# Editing a nanobody against an Erythrobacteraceae VOC family protein

A tyrosine flanked by two aspartates, at the end of a helix, marked the site on this VOC family protein from Erythrobacteraceae. A nanobody (VHH) directed at that site was edited stepwise, each design being made from the current lead and compared with it. All structures were modeled, and every effect on binding should be read as a prediction, not a measurement.

Target sequence: MTIDRRPVSFIATAKAEQALAFYRDVIGLSLVAETPFAIIFNDCGHQLRIQKVPRMVPVPYTSFGWFVTDIYAEIERLRDYDVEFEEFDMVEQDAAMVWTVPDGAKVAWFRDPDGNLLSLTQEPPIG

Starting nanobody: DVQLQASGGGSVQAGGSLRLSCVASQNIDDNWKLGWYRQVPGSQRERVALIKNLYIKYAGSVEGRFTISRDNAKNSIYLQMNNLKPEDSAVYYCRAKLENDYWGQGTQVTVSS

A model of the two together, with the target as the first chain:
């Protein structure tokens, strides 16, 4: 490792019990610990901290996201947990709410229990 | 292979309560996604409630009135339905999913005015 630091990501929650259930039981992240200040997950070697706050207002941009191999399969899986995918007028989305970017990437958005905006991205085929 | 047996349906006046039960033929645990669905003839089956471990979701039309629960020791899934309304009348189906998807045979709920 040429730099002695590693990134960590933070998302806020005012609904800690619902957030824990969502990220562990729906998204499938590995729970590392729950402290008075945060719910800590390991996501394929990356730490995601769901920071506990008394109240919050979600921001209008993507707070966190995942690359996925098959975005339509993941959308179907999440919809079976009653997760709804967001419609945005500024992009052309198909019936599954997937936006195909000009470079061939595919993107879809959904929200966690606090309304934080999350994304899935299928990378374009390697050509 | 898992078989699901639903029961507890019946007729009740509006404002009444019913408790639906669904018994699985094999052990179910917290990793199973469990749910209740309902269907009125001529309509699509709709999700009423689901539970997996700590994750619980309700349809907006039943939130605050219905409660899904489970008893792993009895291999059972429950739906407590309070303050029932005529629009809750339907056949109710339980569902259990892990790798495969299993459905109960349904139990009729009829709510009269």

Residues were numbered sequentially along each chain, not by an antibody scheme. In the starting model, the binder's Lys33 (CDR1) and Leu50, Lys52 and Tyr55 (CDR2) surrounded that tyrosine, target Tyr81. Binder residues 52 to 54 hydrogen-bonded to target Asp25 on a second helix. Binder Lys33, Arg95 and Lys97 formed salt bridges with target Asp80, and framework Arg47 formed one with target Asp82.

## Tyr55Phe

Tyr55Phe, in CDR2, scored below the starting design. The ring still lay against target Ala21, Phe22, Val26 and Tyr81, but without its hydroxyl it lost the hydrogen bond to the Tyr81 backbone. Binder Arg47 and Lys57 gained hydrogen bonds to the backbones of target Asp80 and Asp82, respectively, which apparently did not compensate.

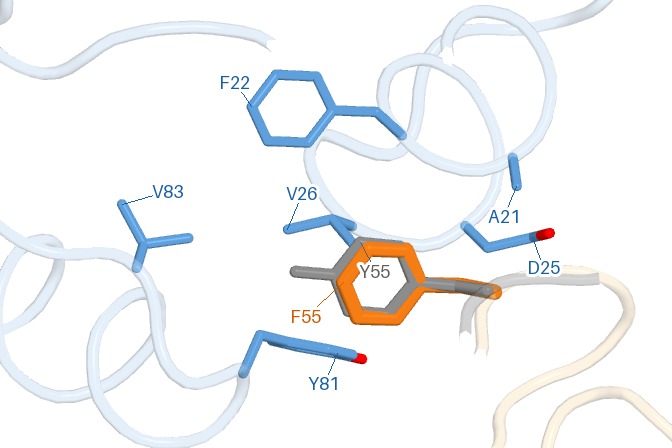
Tyr55Phe near target Ala21, Phe22, Val26 and Tyr81, with the old side chain in gray, the new one in orange and target residues in blue. Dashes in these pictures mark polar contacts in a single prediction; the text goes by what most predictions agree on, which may be fewer bonds.

## Lys52Trp

The CDR2 edit Lys52Trp was predicted to impair binding severely. Lysine had reached across target Asp25 and Tyr81, hydrogen-bonding to the Asp25 backbone and to Tyr81. The tryptophan design could not be placed reliably on the target, perhaps because a bulky, neutral ring could not stand in for a slender, charged chain.

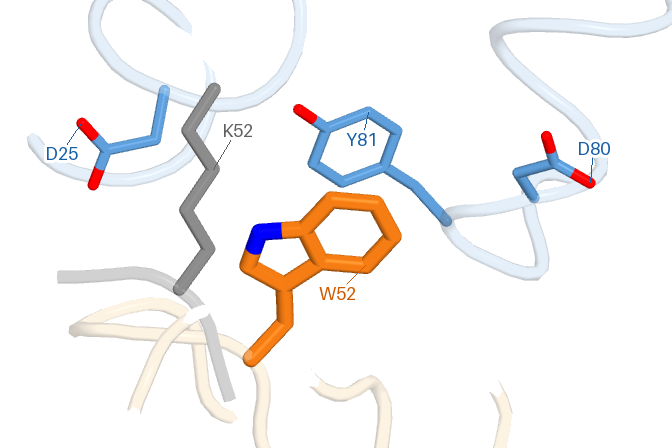
Lys52Trp with target Asp25, Asp80 and Tyr81.

## Tyr55Met

Tyr55Met came out far behind the starting design in the prediction. No dependable complex emerged, so its contacts were unknown. Methionine was hydrophobic, but it offered neither the flat ring that had rested against both target helices nor the hydroxyl, a plausible reason for the loss.

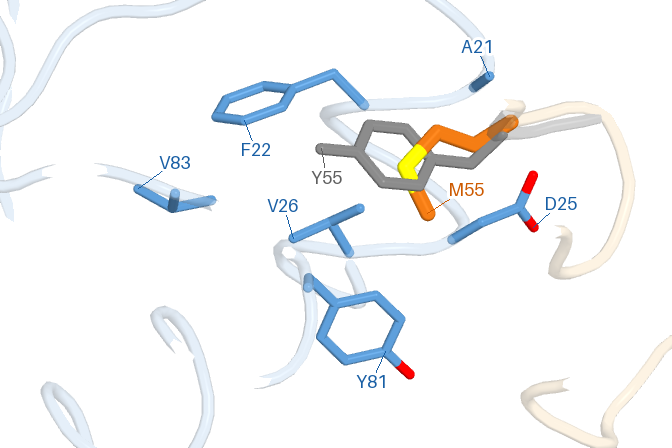
Tyr55Met laid onto the earlier design's pose, among target Ala21, Phe22, Val26 and Tyr81.

## Lys57Leu

The calculation strongly disfavored Lys57Leu in CDR2. Lysine had rested against target Asp82, whereas the leucine design had no well-defined binding position. A positive side chain probably suited this acidic neighbor better than a branched hydrocarbon, although the lysine had shown no salt bridge.

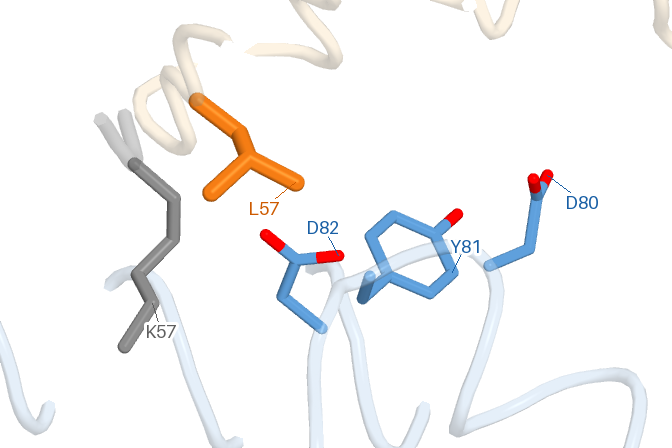
Lys57Leu beside target Asp80, Tyr81 and Asp82.

## Tyr55Arg

Tyr55Arg was predicted to be highly damaging. The model gave no trustworthy arrangement of the two proteins. In the original orientation, arginine would have brought a charge against target Ala21, Phe22 and Val26, a nonpolar patch that likely offered little in return for the water it would have to shed.

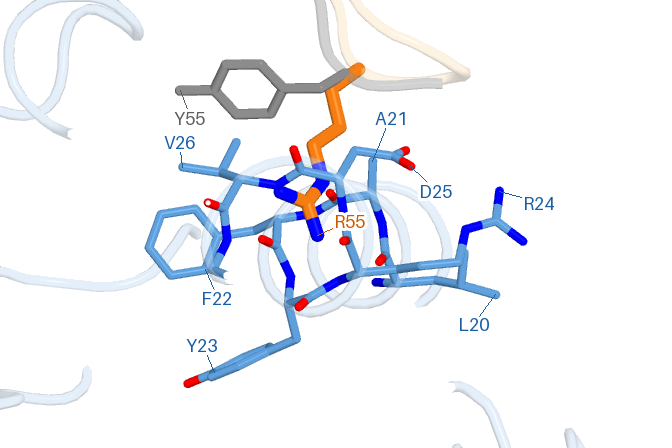
Tyr55Arg superimposed on the earlier design's pose, with the target stretch from Leu20 to Ile27.

## Leu54Val

Leu54Val, also in CDR2, scored far below the starting design. Leucine had touched target Ala21 while its backbone hydrogen-bonded to target Asp25. With valine, the binder's placement became uncertain. Being shorter and branched nearer the backbone, valine may have lost reach or distorted the loop.

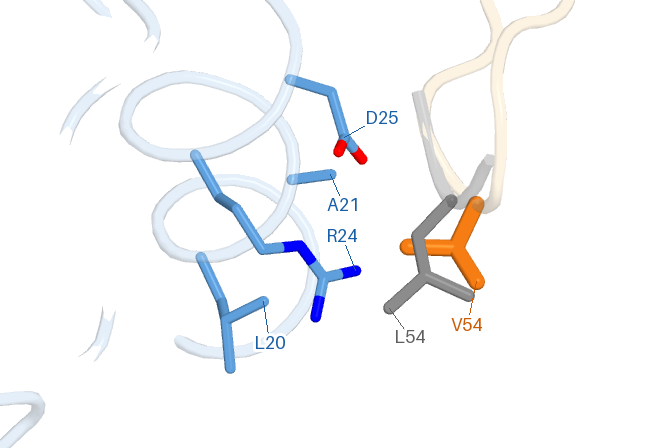
Leu54Val with target Leu20, Ala21, Arg24 and Asp25.

## Asn53Gly

Asn53Gly in CDR2 was predicted to improve binding, and this design became the current lead. Asparagine had lain against target Asp25 and hydrogen-bonded to it, while glycine only grazed Arg24 and Asp25. Next door, however, binder Leu54 gained contact with target Leu20 and Arg24. Binder Arg47 also gained a hydrogen bond to the target Asp80 backbone and lost its packing against Asp82. Glycine may have let the loop settle so that Leu54 covered more of the helix, outweighing the lost hydrogen bond.

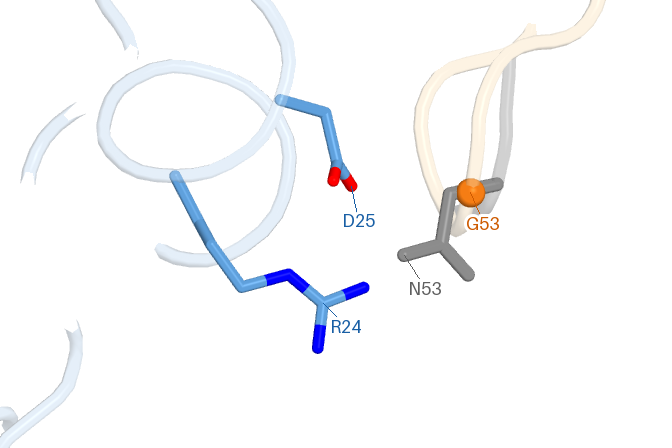
Asn53Gly next to target Arg24 and Asp25.

## Gly53Ala

Gly53Ala fell far behind the new lead in the prediction. Alanine pressed against target Asp25, and binder Leu54 lost its contacts with target Leu20 and Arg24. Even a methyl group thus undid the neighbor's gain, supporting the idea that glycine's small size or backbone freedom mattered.

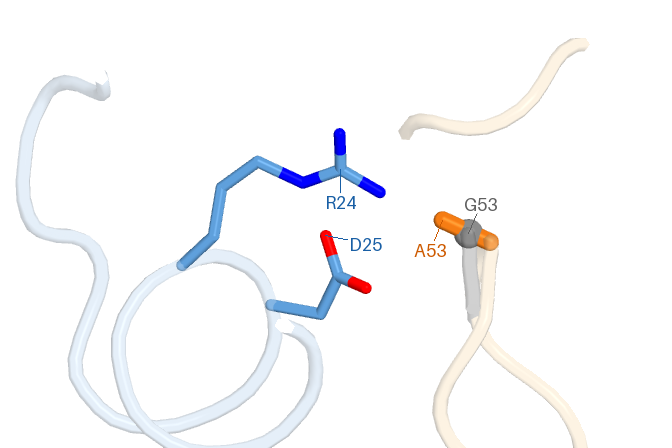
Gly53Ala with target Arg24 and Asp25.

## Lys33Leu

Lys33Leu in CDR1 was favored by the calculation and was carried forward alongside Asn53Gly. Lysine had made a salt bridge with target Asp80, hydrogen-bonded to its backbone and touched Tyr81. Leucine gave up the polar bonds and nestled against both residues. Binder Arg47 traded its own bonds to Asp80 for a hydrogen bond to the target Arg79 backbone, and both it and binder Lys57 settled against target Asp82. With other positive side chains near Asp80, nonpolar packing may have been worth more here than another charge.

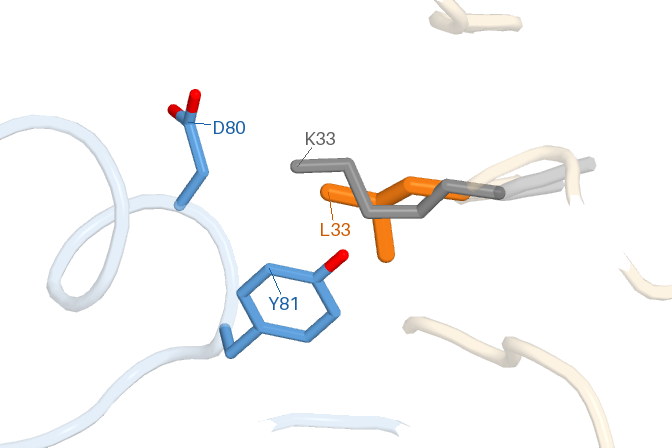
Lys33Leu against target Asp80 and Tyr81.

## Leu50Ser

The CDR2 edit Leu50Ser was predicted to impair binding. Leucine had leaned on target Tyr81, but serine touched and hydrogen-bonded to Asp82 instead, and the binder shifted. Binder Leu33 left target Asp80 and Tyr81 for Asp82, binder Tyr37 gained a hydrogen bond to Asp82, and binder Arg47 switched from the backbone of Arg79 to that of Asp82. The new polar bonds seemed a poor exchange for the packing around Tyr81.

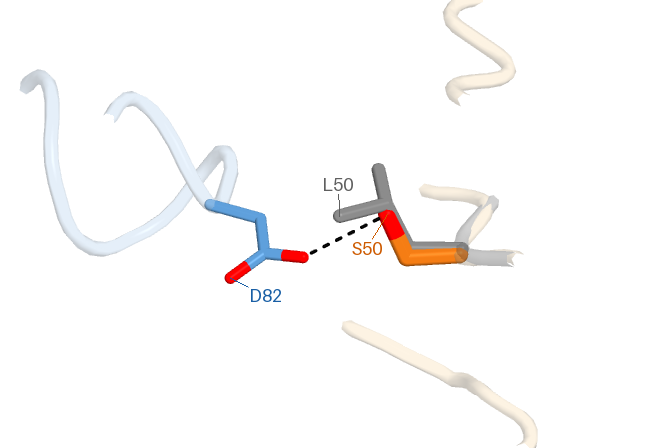
Leu50Ser near target Asp82, with the old binder laid onto the new pose.

## Lys52Glu

Lys52Glu scored far below the current lead. Glutamate kept the contact and hydrogen bond with target Tyr81 but lost both with Asp25, although the backbone of binder Tyr55 gained a hydrogen bond to Asp25. Bringing a negative charge to an aspartate-rich surface probably added to the cost.

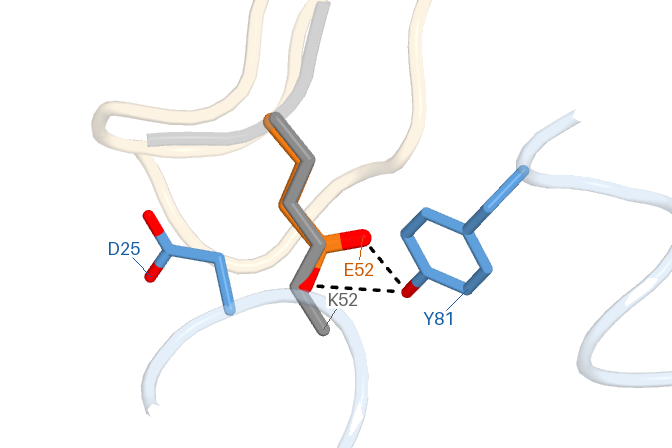
Lys52Glu with target Asp25 and Tyr81.

## Tyr55Val

Tyr55Val was heavily disfavored by the calculation. Valine reached only target Ala21, losing Phe22, Val26 and Tyr81 along with the backbone hydrogen bond. Binder Lys52 came close to the like charge of target Arg77, and binder Arg47 exchanged packing against target Asp82 for a hydrogen bond to the Asp80 backbone. Valine appeared too short to span the two helices.

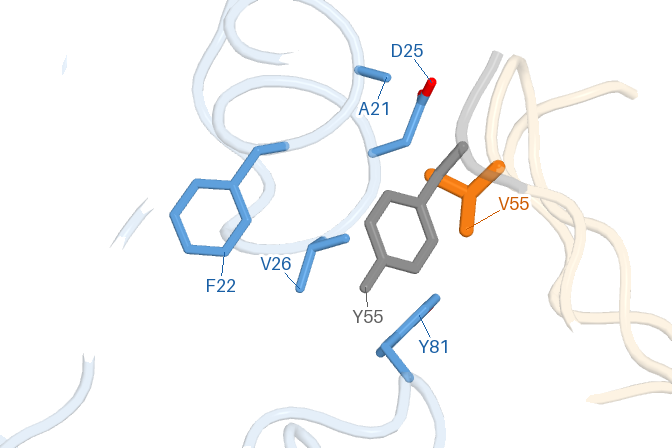
Tyr55Val among target Ala21, Phe22, Val26 and Tyr81.

## Lys52Asn

Lys52Asn came out behind the current lead in the prediction. Like glutamate, asparagine retained the packing and hydrogen bond with target Tyr81 but no longer reached Asp25. Its smaller penalty suggested that losing lysine's length and charge was costly, and that reversing the charge cost more still.

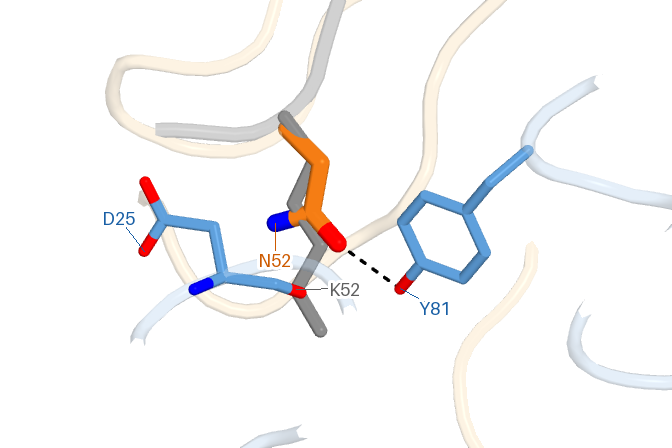
Lys52Asn beside target Asp25 and Tyr81.

## Leu33Met

Leu33Met was predicted to be tolerated, with no clear gain, so leucine stayed. Methionine lay against target Asp80 and Tyr81 just as leucine had. This position seemed to accept either a branched or an unbranched nonpolar chain of about that size.

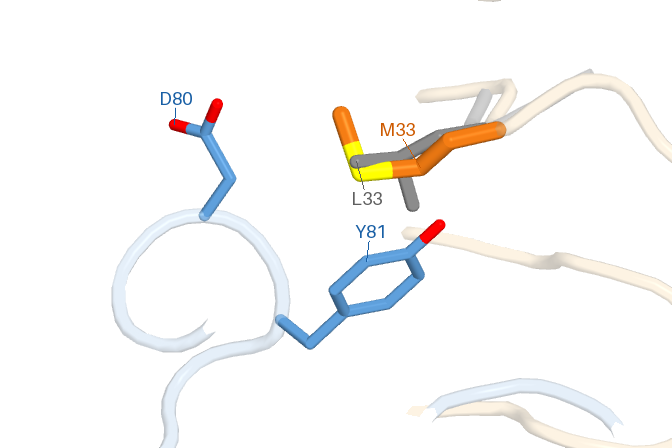
Leu33Met with target Asp80 and Tyr81.

## Trp32Phe

Trp32Phe in CDR1 scored about level with the current lead and was not kept. Neither ring made a lasting contact with the target, which probably explained the indifference. Binder Tyr55 lost its contact with target Phe22 at no evident cost.

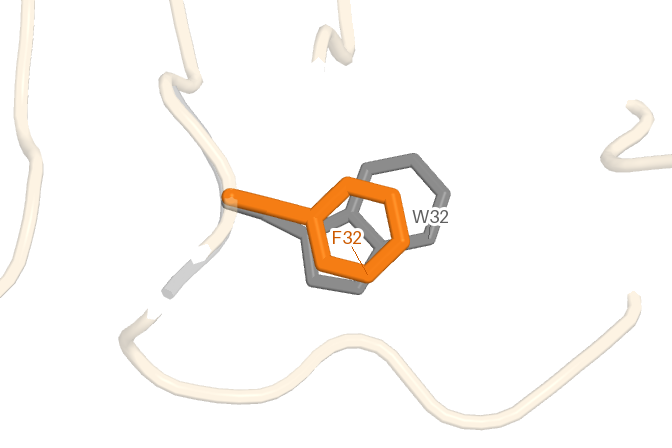
Trp32Phe, with no target residue close enough to be drawn.

## Tyr55Ser

A large loss of binding was predicted for Tyr55Ser. The design had no reliable orientation on the target. Serine retained a hydroxyl, but presumably held it too far from the target Tyr81 backbone and left the nonpolar patch uncovered.

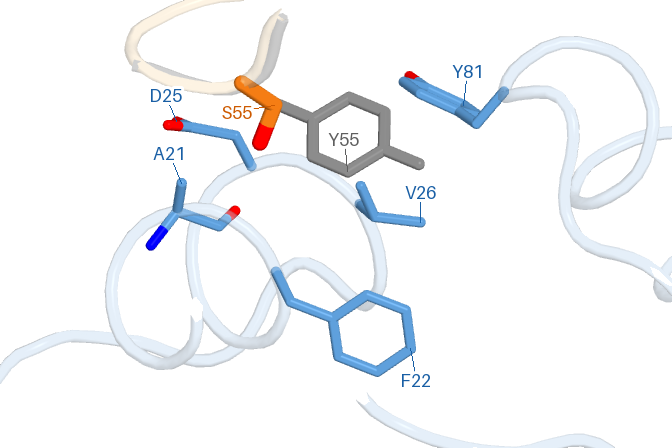
Tyr55Ser laid onto the earlier design's pose, near target Ala21, Phe22, Val26 and Tyr81.

## Gly53Arg

The calculation disfavored Gly53Arg. Where glycine had made little contact, arginine lay against target Asp25 and formed a salt bridge with it, but also approached the positive Arg24. Binder Leu54 lost its contacts with target Leu20, Ala21 and Arg24. The salt bridge may explain why arginine fared less badly than alanine, yet both disturbed the neighboring leucine.

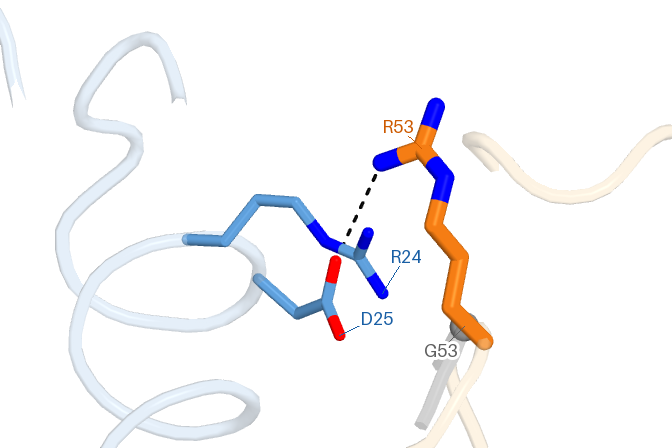
Gly53Arg beside target Arg24 and Asp25.

## Lys97Gln

Lys97Gln in CDR3 left predicted binding about unchanged, and lysine was retained. A hydrogen bond to target Asp80 replaced the salt bridge. Binder Arg95 also lost its salt bridge to Asp80, and binder Tyr55 lost contact with target Ala21 and Phe22. The contacts did not readily explain why these losses cost so little.

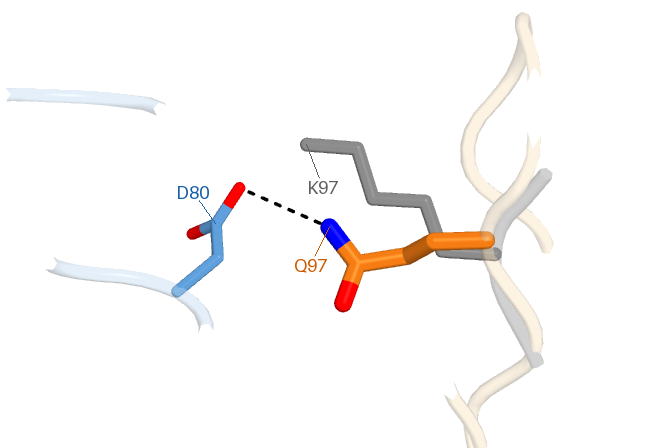
Lys97Gln with target Asp80.

## Tyr55Asn

Tyr55Asn scored far below the current lead. No convincing complex was obtained, so new contacts could not be assigned. The short, polar amide could form hydrogen bonds in principle, but was probably a poor match for the surface of target Ala21, Phe22 and Val26 that the ring had covered.

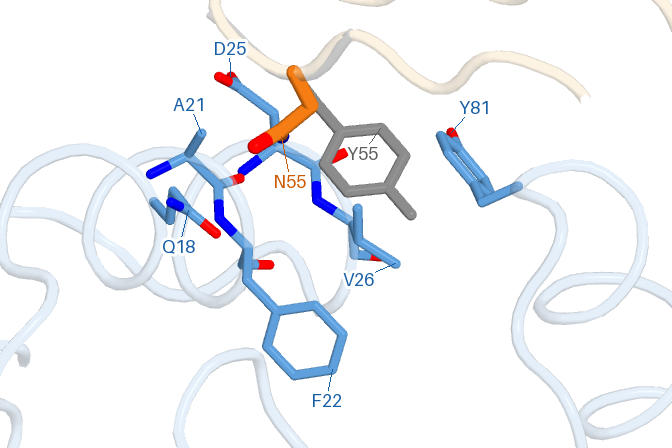
Tyr55Asn superimposed on the earlier design's pose, with target Ala21, Phe22, Val26 and Tyr81.

## Lys33Leu with Asn53Gly

The best design overall carried Lys33Leu and Asn53Gly. It came out far ahead of the starting nanobody in the prediction, and its interface was modeled with moderate confidence.

Final nanobody: DVQLQASGGGSVQAGGSLRLSCVASQNIDDNWLLGWYRQVPGSQRERVALIKGLYIKYAGSVEGRFTISRDNAKNSIYLQMNNLKPEDSAVYYCRAKLENDYWGQGTQVTVSS

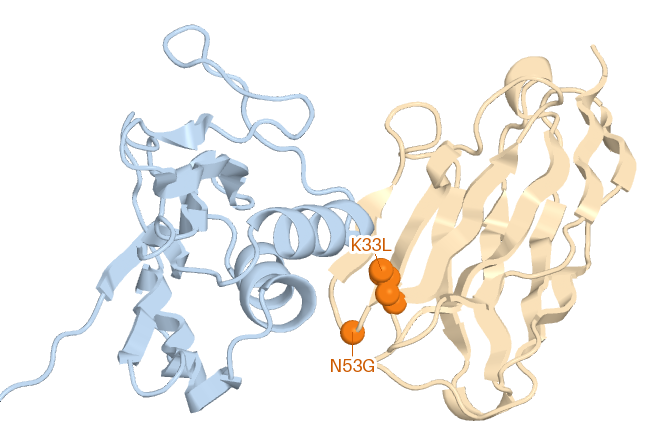
The whole final complex, with the target in pale blue, the binder in pale orange and the side chains that differ from the start as orange spheres.

## What the predictions favored

The predictions favored a binder that surrounded target Tyr81 and reached across to the helix bearing Asp25, chiefly through CDR2. Binder position 55 called for tyrosine, apparently for both ring and hydroxyl: phenylalanine scored below it, and every nonaromatic replacement tried scored far below. Position 52 did best with lysine, long and positive enough to link target Asp25 and Tyr81. Glycine at 53 and leucine at 54 seemed to work together, since the leucine reached target Leu20 and Arg24 only when its neighbor had no side chain.

Beside target Tyr81, the calculation preferred nonpolar side chains, with leucine at binder position 50 and leucine or methionine at 33. Around them, binder Arg47 and Lys57 faced target Asp82, while binder Arg95 and Lys97 faced target Asp80. Glutamine was tolerated at 97, as was phenylalanine at the noncontacting position 32. Arg47 and Arg95 were never edited, so their importance remained untested.

The choices to avoid, by these predictions, were losing the tyrosine at 55, an acidic, short or bulky residue at 52, a side chain at 53, valine at 54, serine at 50 and leucine at 57. A new hydrogen bond or salt bridge was not favored when it came at the expense of packing against the two helices.